# Changing an antibody Fv against a Ruminococcus conserved domain protein

The target was a conserved domain protein from Ruminococcus: MYKIIRAVCCYFPNRKECFKTAIEKILAESENYYIKACYERAELYSKADGRCITTVGDHYGDPSDALIDKNERFCVTVGCGYIVYLLRPPFEPYTYGNETARWYEGGRSADHTHYIEKVRQLSDDTIELTDENGNIDIIEIFA

The starting Fv, numbered sequentially along each chain, was: VH: EVQLQQSGTVLARPGTSVKMSCKASGYTFAEYAIHWVKQRPGQGLEWIGSIRPLLGITNYKQKFKGKAKLTAVTSASTAYMEVNSLTNEDSAVYYCTRAYGGVIPDYWGQGTLVTVSA VL: DIQMTQTTSSLSASLGDRVTIGCRASQDILIVLNWYQQKPDGAVRLLIYYASRLHSGVPSRFSGSGSGTHFSLTISNLEQEDIGTYFCHQSLKSPHTFGSGTKLEIK

Predicted starting complex, target first:
Amino acid sequence: MYKIIRAVCCYFPNRKECFKTAIEKILAESENYYIKACYERAELYSKADGRCITTVGDHYGDPSDALIDKNERFCVTVGCGYIVYLLRPPFEPYTYGNETARWYEGGRSADHTHYIEKVRQLSDDTIELTDENGNIDIIEIFA
Amino acid sequence: EVQLQQSGTVLARPGTSVKMSCKASGYTFAEYAIHWVKQRPGQGLEWIGSIRPLLGITNYKQKFKGKAKLTAVTSASTAYMEVNSLTNEDSAVYYCTRAYGGVIPDYWGQGTLVTVSA
Amino acid sequence: DIQMTQTTSSLSASLGDRVTIGCRASQDILIVLNWYQQKPDGAVRLLIYYASRLHSGVPSRFSGSGSGTHFSLTISNLEQEDIGTYFCHQSLKSPHTFGSGTKLEIK
């Protein structure tokens, strides 16, 4: 039941524009970048000029957490599953269902639908995902 | 039921190439990485590399970069490994295995025996 | 590269025995340690993942423990079908690496 409800939520996205008056939450920060939540979307910003570079995720509900690789090779956003976005120009906007050499995703299918609350980096090559029930998955990063 | 069916035994001459296959069934192929592992006769297991089938992104152990080439055809649920410039050191059993997120190889193929001899 | 060391290369035991196979990592690998059994015919299967989690379909007489750099696999109530070679494996960091294996024989 719980897993089915989460899968249905991921399947019917609610999309909104992010406006300056909206409440914005910083999910992660690195030397050169930071990630803000804007409703369902996660947006990557440059610290040099404060400008939005691109959308790096869409979680069909508020993103729960994010990280930026310590060497800035990629970032990860979580909520309805996880999205790994590679931090290499050109920065194309994330779009669901169109995995490219710029990003890939998981935890959004019938076999692995998870509402992920937390993400942290374990090594250069691996991250840890924690769902609402405290269950963990450890994922290899291909960057 | 998860199954990985590998192609049959190969007898090859030095300097040639071999391409072996790993056909998956019983799960959604694109959701799992495929890893390849080498085992020389009477020896242990050595990781070669991995491929994420949907994106075609690969990760190789350094000694196998340029030596092994990993590919996948998602529509056929099949991963491939090509080993080039064969020498006696390449005589081994080669396994494929799947791993969710690339961290836990949980189901293994039966292995492909490659024998290189003049 | 992270080296995985299994000091015992072979081990002989009797049916019903309790055996423990050790594995040591050259660096901290947290709990990202898997145990595999290779049967004499070459078939390989996962036994334990995340150091201590029993894989689906594996008998409960198999158990794993440890974290960081020291790990062990325990087989209680040894059965004839447990003949084979046991490998530890880390996948925290690339390249992924296996221990050299511990061959288990039944007296």
């Amino acid at each position: 039941m719980y897993k089915i409800i989460r899968a249905v939520c991921c399947y019917f996205p609610n999309r909104k524009e992010c406006f300056k008056t909206a409440i914005e939450k910083i999910l992660a920060e690195s030397e050169n970048y930071y990630i803000k939540a804007c409703y369902e979307r996660a947006e990557l910003y440059s610290k040099a000029d404060g400008r939005c570079i691109t959308t790096v995720g869409d979680h069909y509900g508020d993103p729960s957490d994010a990280l930026i690789d310590k060497n800035e090779r990629f970032c990860v956003t979580v909520g309805c599953g996880y999205i790994v976005y590679l931090l290499r120009p050109p920065f194309e906007p994330y779009t669901y269902g169109n995995e490219t050499a710029r990003w890939y995703e998981g935890g959004r299918s019938a076999d692995h639908t998870h509402y992920i609350e937390k993400v942290r980096q374990l090594s250069d090559d691996t991250i840890e995902l924690t769902d609402e029930n405290g269950n963990i998955d450890i994922i290899e990063i291909f960057a | 039921e998860v199954q990985l069916q590998q192609s049959g035994t190969v007898l090859a001459r030095p300097g040639t190439s071999v391409k072996m296959s790993c056909k998956a069934s019983g799960y959604t192929f694109a959701e799992y990485a495929i890893h390849w592992v080498k085992q020389r006769p009477g020896q242990g297991l050595e990781w070669i590399g991995s491929i994420r089938p949907l994106l075609g992104i690969t990760n190789y152990k350094q000694k196998f970069k340029g030596k092994a080439k990993l590919t996948a055809v998602t529509s056929a649920s099949t991963a491939y490994m090509e080993v080039n410039s064969l020498t006696n050191e390449d005589s081994a059993v080669y396994y494929c295995t799947r791993a969710y997120g690339g961290v836990i190889p949980d189901y293994w193929g039966q292995g492909t025996l490659v024998t290189v001899s003049a | 590269d992270i080296q995985m060391t299994q000091t015992t290369s072979s081990l002989s035991a009797s049916l019903g025995d309790r055996v423990t196979i050790g594995c040591r990592a050259s660096q901290d690998i947290l709990i990202v340690l898997n145990w595999y059994q290779q049967k004499p015919d070459g078939a390989v299967r996962l036994l334990i993942y995340y150091a201590s989690r029993l894989h689906s379909g594996v008998p409960s007489r198999f158990s794993g423990s440890g974290s960081g750099t020291h790990f062990s696999l325990t087989i209680s109530n040894l059965e004839q079908e447990d003949i084979g070679t046991y490998f530890c494996h880390q996948s925290l960091k690339s390249p992924h690496t296996f221990g050299s294996g511990t061959k288990l024989e039944i007296k």

All structures and binding outcomes here were computed predictions, not lab measurements.

## 1. Heavy G101→N and G102→N, light V32→I

When heavy G101→N, heavy G102→N and light V32→I were introduced into the starting design, predicted binding was greatly weakened. Originally, heavy G101 in CDR-H3 made a backbone-to-backbone hydrogen bond with target E140, heavy G102 grazed that residue, and light V32 rested against target I138. The mutant could not be placed reliably, so its contacts offered no explanation.

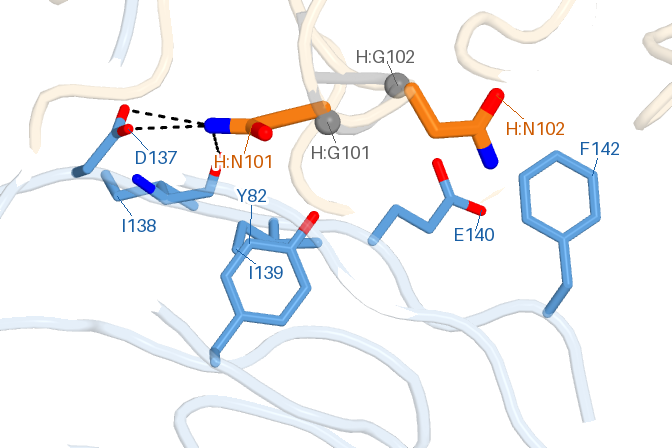
Heavy G101→N and G102→N (old side chains gray, new orange) with target Y82, D137, I138, I139, E140 and F142 (blue). Only one of the repeated predictions is pictured each time, with dashes for its possible hydrogen bonds; the text follows the consensus of the predictions, so the two can differ.

## 2. Heavy E31→Y and G101→D

Taking on heavy E31→Y and G101→D resulted in a large predicted loss of binding. Heavy E31 in CDR-H1 had hydrogen-bonded to target S109, despite lying near the similarly charged D111. No dependable binding geometry emerged. An aspartate near target D137 and E140 may have been repelled, but neither change was tested alone.

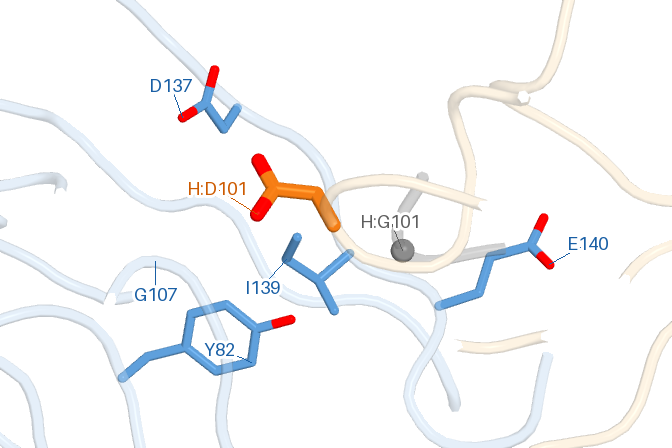
Heavy G101→D with target Y82, G107, D137, I139 and E140.

## 3. Heavy G101→N, light L30→I

Heavy G101→N with light L30→I was a predicted gain for binding, and this mutant became the current lead. Heavy N101 kept the backbone bond to target E140, added a hydrogen bond to D137 and lay against I139. Light 30 contacted target L122 either way.

The new contacts suggested that the asparagine helped, though it was not isolated. Its presence here also pointed to heavy G102→N, light V32→I or the combination as the trouble in mutant 1.

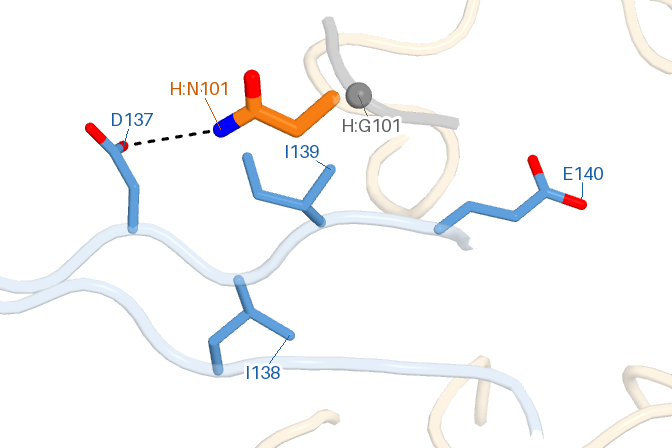
Heavy G101→N with target D137, I138, I139 and E140.

## 4. Heavy N59→R and N101→S, light S91→D

When heavy N59→R, heavy N101→S and light S91→D entered the current lead, modelled binding fell sharply. Heavy R59 formed salt bridges with target D125 and E140 but gave up contact with F142. Heavy S101 lost the hydrogen bond to target D137, and light 91 still only skimmed target T126. The new salt bridges evidently did not cover the combined cost.

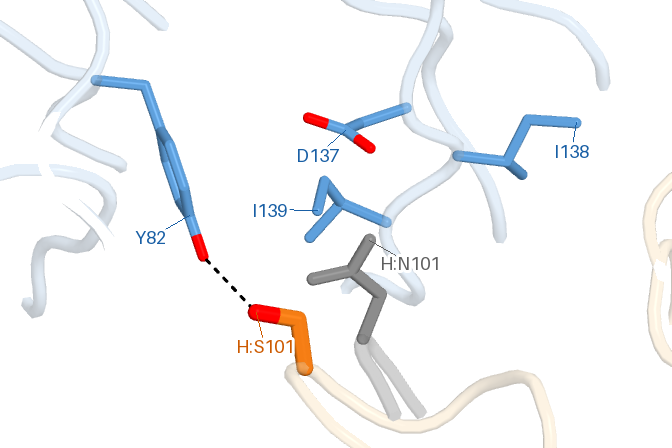
Heavy N101→S with target Y82, D137, I138 and I139.

## 5. Heavy A33→I

Giving the binder heavy A33→I improved predicted binding, and the change was kept. Both side chains at this CDR-H1 position met target F142, but the larger isoleucine probably covered the aromatic ring better. The gain came even though heavy N101 lost its hydrogen bond to target D137.

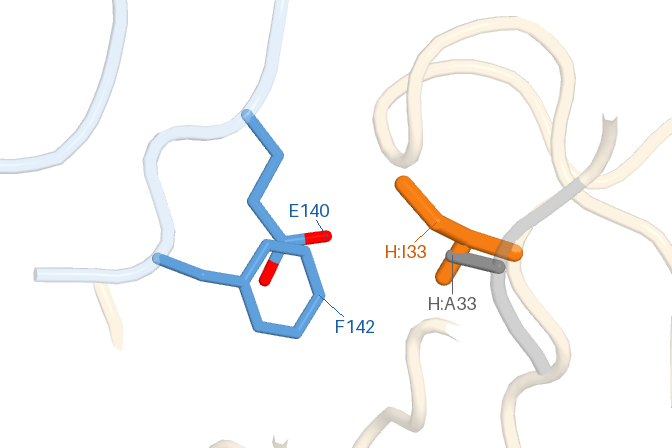
Heavy A33→I with target E140 and F142.

## 6. Heavy I33→D and Y100→L, light K93→S

Heavy I33→D, heavy Y100→L and light K93→S together were a large loss for predicted binding. Heavy 33 exchanged hydrophobic contact with target F142 for a negative charge near E140, a likely repulsion. Heavy L100 lost the tyrosine's hydrogen bond and packing with target D137, while light 93 stayed marginal. Several CDR-H2 contacts also disappeared, so the blame could have been shared.

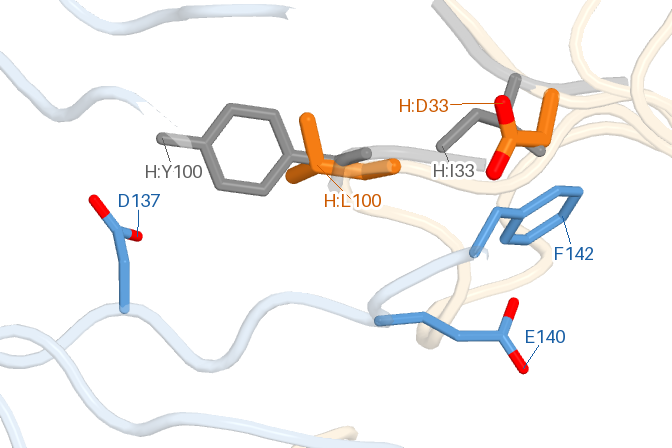
Heavy I33→D and Y100→L with target D137, E140 and F142.

## 7. Light I31→L and V32→L

When light I31→L and V32→L were made in CDR-L1, computed binding weakened. Light L31 gained only a glancing contact with target I138, and light L32 sat against I138 as the valine had. Heavy N101 picked up a hydrogen bond to the target backbone, but heavy V103 lost contact with target I139. The contacts did not clearly explain the decline.

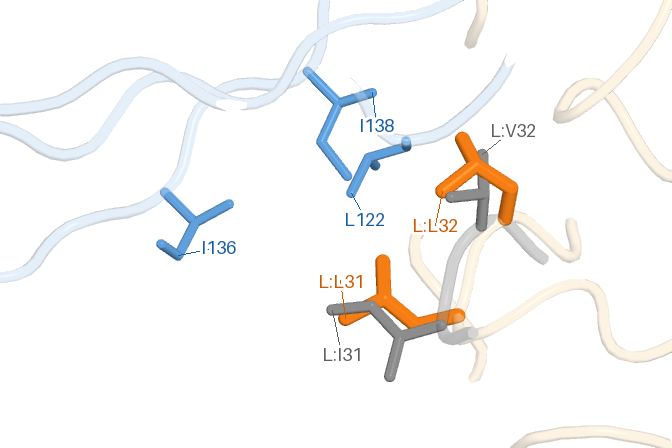
Light I31→L and V32→L with target L122, I136 and I138.

## 8. Heavy E31→D and R52→N

Adopting heavy E31→D and R52→N led to a predicted loss of binding. Heavy R52 in CDR-H2 had made a salt bridge with target E99, bonded to the E105 backbone and lain against Y104 and F142. Asparagine retained only the F142 contact, so its shorter reach was the likelier cause. Heavy 31 merely lost faint contacts with target S109 and H112.

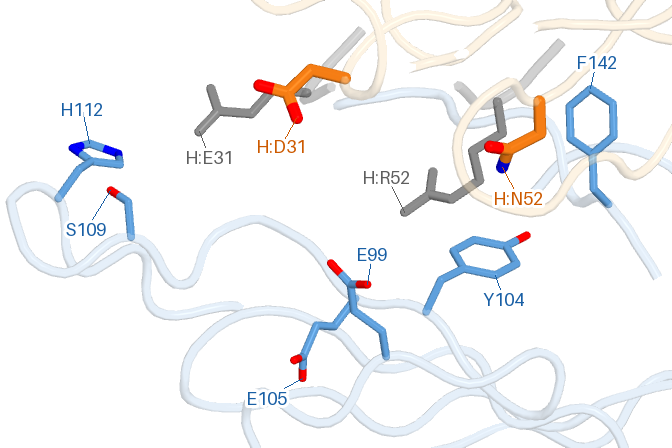
Heavy R52→N and E31→D with target E99, Y104, E105, S109, H112 and F142.

## 9. Heavy T58→A, light I30→Y

Heavy T58→A with light I30→Y was a gain for modelled binding, and both were carried forward. Light I30 had reached only target L122, whereas tyrosine spanned L122, E128 and I138 and hydrogen-bonded to E128. A ring with a polar tip plausibly suited this hydrophobic patch with its acidic edge.

Heavy 58 stayed peripheral, but nearby contacts shifted: heavy I33 and S50 left target F142 and engaged A143, and heavy R52 lost its salt bridge.

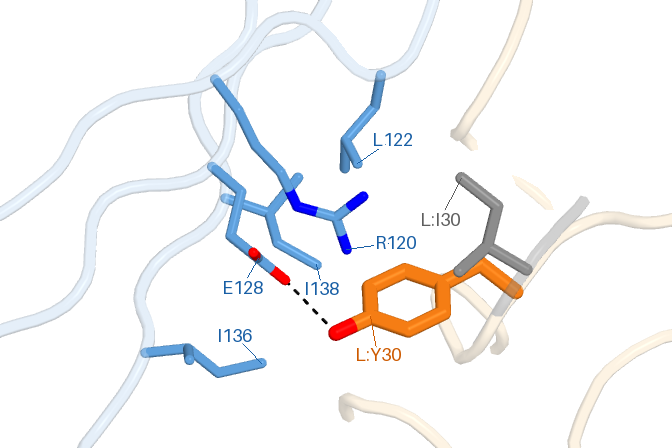
Light I30→Y with target R120, L122, E128, I136 and I138.

## 10. Heavy I57→P, light Y30→F and H96→F

When heavy I57→P, light Y30→F and light H96→F were introduced, predicted binding dropped steeply. Heavy I57 had contacted target F142, and light H96 had brushed target E140. Phenylalanine at light 30 lacked the hydroxyl for bonding to target E128, and proline may have distorted CDR-H2. With no trustworthy model of the complex, the cause stayed open.

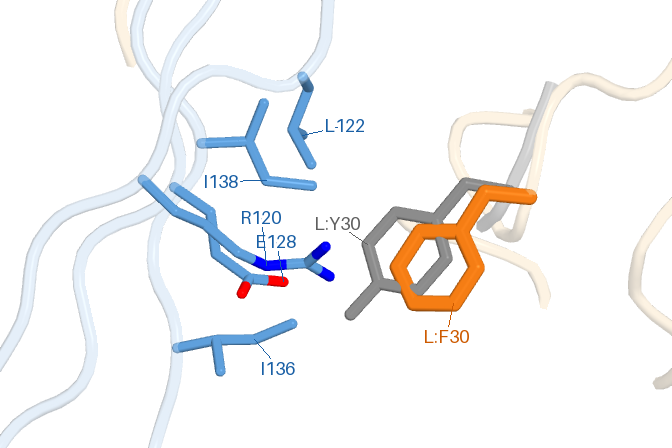
Light Y30→F, overlaid on the earlier design's pose, with target R120, L122, E128, I136 and I138.

## 11. Heavy P105→F, light Y30→I

Taking on heavy P105→F and light Y30→I produced a loss of computed binding. Heavy 105 had no consistent target contact in either form, while light I30 fell back to touching target L122 alone. That supported the case for tyrosine, although an indirect effect of replacing the CDR-H3 proline could not be excluded.

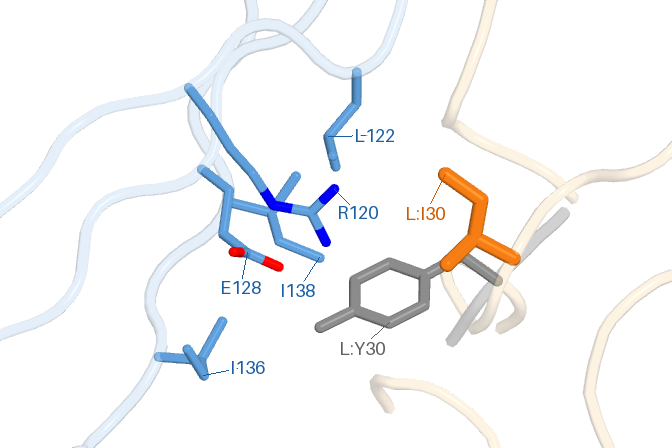
Light Y30→I with target R120, L122, E128, I136 and I138.

## 12. Heavy L55→I, light L92→Y

Heavy L55→I with light L92→Y was predicted to be roughly binding-neutral, and neither was kept. Heavy 55 moved from target A101 and Y104 to E99 and T100. Light Y92 added a hydrogen bond to the backbone of target L122 and preserved those to S123 and T126. The preserved bonds used the binder's main chain, which may explain the tolerance for another side chain.

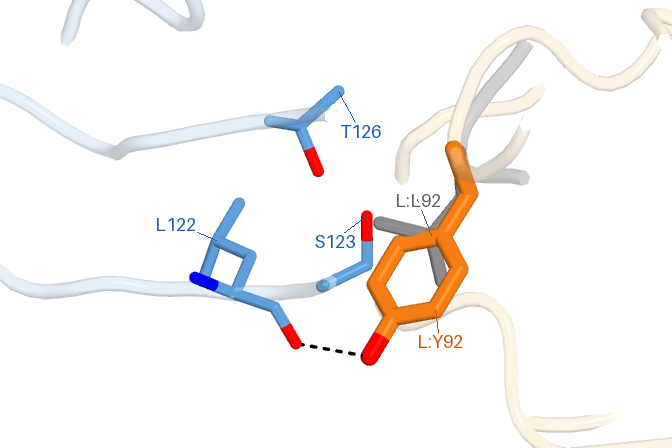
Light L92→Y with target L122, S123 and T126.

## 13. Heavy N101→I

When heavy N101→I was introduced alone, predicted binding was much weaker. Isoleucine kept the backbone bond to target E140 and touched D137, I138 and I139, but could not make the side-chain hydrogen bond to D137 that the current lead had regained. Heavy I33 and V103 also lost contact with target E140. Since mutant 5 had managed without the D137 bond, a poor fit of the β-branched side chain probably contributed.

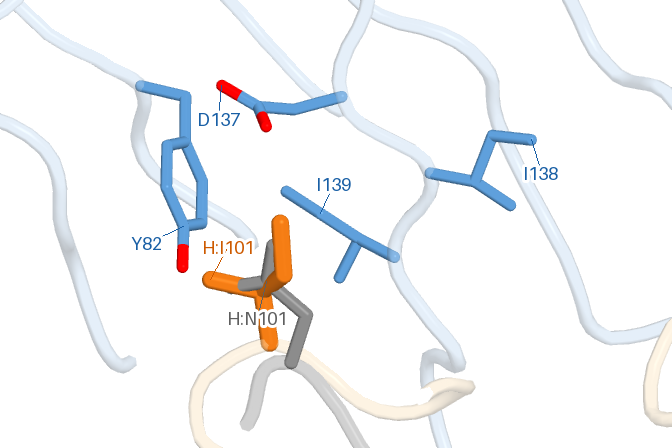
Heavy N101→I with target Y82, D137, I138 and I139.

## 14. Heavy R52→Y and Y100→H

Adopting heavy R52→Y and Y100→H made essentially no difference to modelled binding, so the current lead stood. Heavy Y52 gave up arginine's hydrogen bonds but lay against both target Y104 and F142, suggesting that aromatic packing could compensate. Heavy 100 lost only a faint contact with target D137.

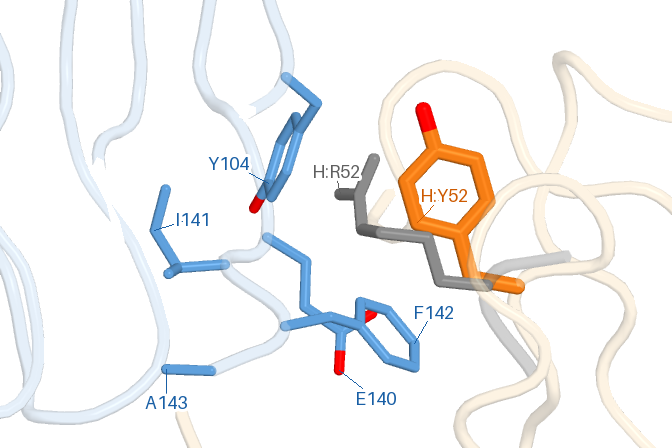
Heavy R52→Y with target Y104, E140, I141, F142 and A143.

## 15. Heavy N59→Y and G102→K

Heavy N59→Y with G102→K was a severe predicted loss for binding. Heavy N59 had hydrogen-bonded to the backbone of target A143, and heavy G102 had lain just within reach of target E140. As in mutant 1, which also replaced this glycine, no reliable complex emerged. CDR-H3 may have needed its small size or flexibility, though it was never changed alone.

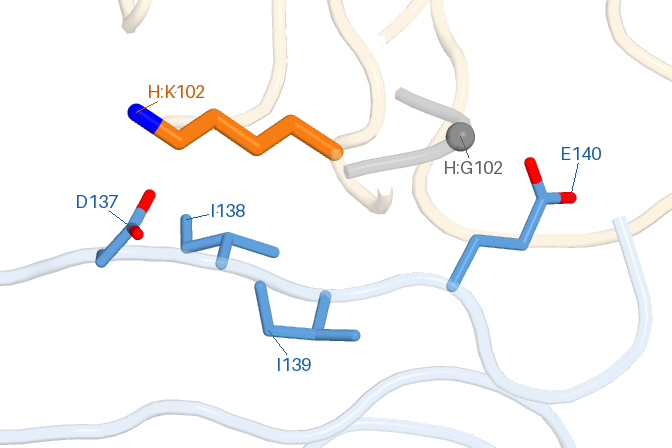
Heavy G102→K with target D137, I138, I139 and E140.

## 16. Heavy S50→G and R52→F, light S94→R

When heavy S50→G, heavy R52→F and light S94→R were introduced, predicted binding improved, and this mutant became the current lead. Heavy G50 and F52 shed their predecessors' hydrogen bonds, but the new ring met target Y104 and F142, and heavy I33 and N59 returned to target F142.

In CDR-L3, light S94 had lacked a stable contact. Arginine there formed salt bridges with target D125 and E140 and bonded to the I141 backbone, despite the nearby positive charge of target R73. Aromatic packing and charge pairing could both have contributed.

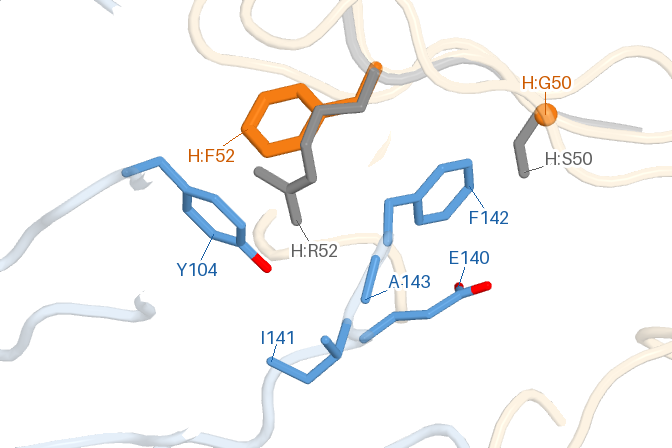
Heavy R52→F and S50→G with target Y104, E140, I141, F142 and A143.

## 17. Heavy I51→Y, F52→Y and N101→Y

Giving the binder heavy I51→Y, F52→Y and N101→Y left predicted binding about the same, and none was retained. Heavy 51 stayed peripheral, and heavy Y52 kept both aromatic partners. Heavy Y101 preserved the backbone bond to target E140 and extended its packing from I139 to Y82 and D137. Bulk alone therefore seemed unlikely to explain isoleucine's poor showing there.

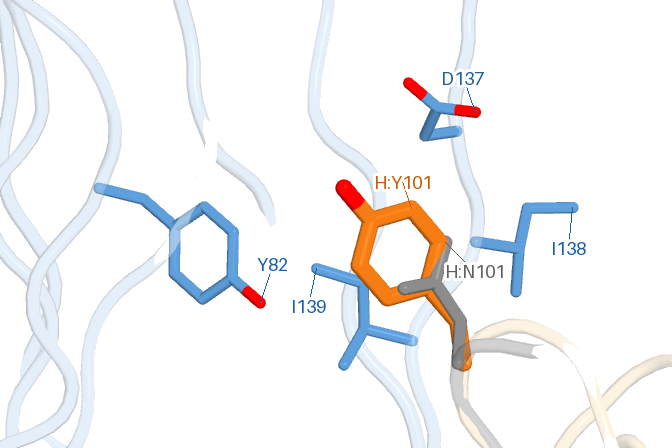
Heavy N101→Y with target Y82, D137, I138 and I139.

## What the predictions favored

The best design was mutant 16, with far better predicted binding than the start and a confidently modelled interface. It carried heavy A33→I, S50→G, R52→F, T58→A and G101→N, plus light L30→Y and S94→R.

Its sequence was: VH: EVQLQQSGTVLARPGTSVKMSCKASGYTFAEYIIHWVKQRPGQGLEWIGGIFPLLGIANYKQKFKGKAKLTAVTSASTAYMEVNSLTNEDSAVYYCTRAYNGVIPDYWGQGTLVTVSA VL: DIQMTQTTSSLSASLGDRVTIGCRASQDIYIVLNWYQQKPDGAVRLLIYYASRLHSGVPSRFSGSGSGTHFSLTISNLEQEDIGTYFCHQSLKRPHTFGSGTKLEIK

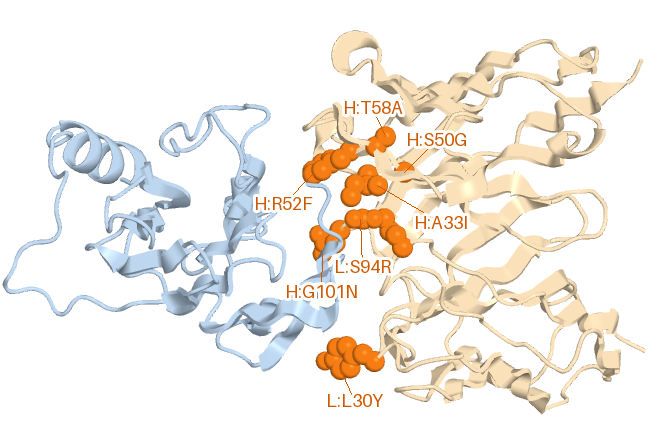
The final complex, with the target pale blue, the binder pale orange and side chains that differ from the start as orange spheres.

The predictions favored hydrophobic cover for target F142 and Y104, with isoleucine at heavy 33 (the only gain isolated to one change) and an aromatic ring or long arginine at heavy 52. Along the target's D137–E140 strand, they favored a backbone bond from heavy 101, with asparagine there and tyrosine apparently tolerated. On the light chain, the preferred combination was tyrosine at 30 across target L122, E128 and I138, backbone bonds from light 92, and arginine at light 94 between target D125 and E140.

The clearest thing to avoid was isoleucine at heavy 101. Combined changes also argued, less firmly, against aspartate at heavy 33 or 101, a short side chain at heavy 52, and replacing heavy G102 or light V32.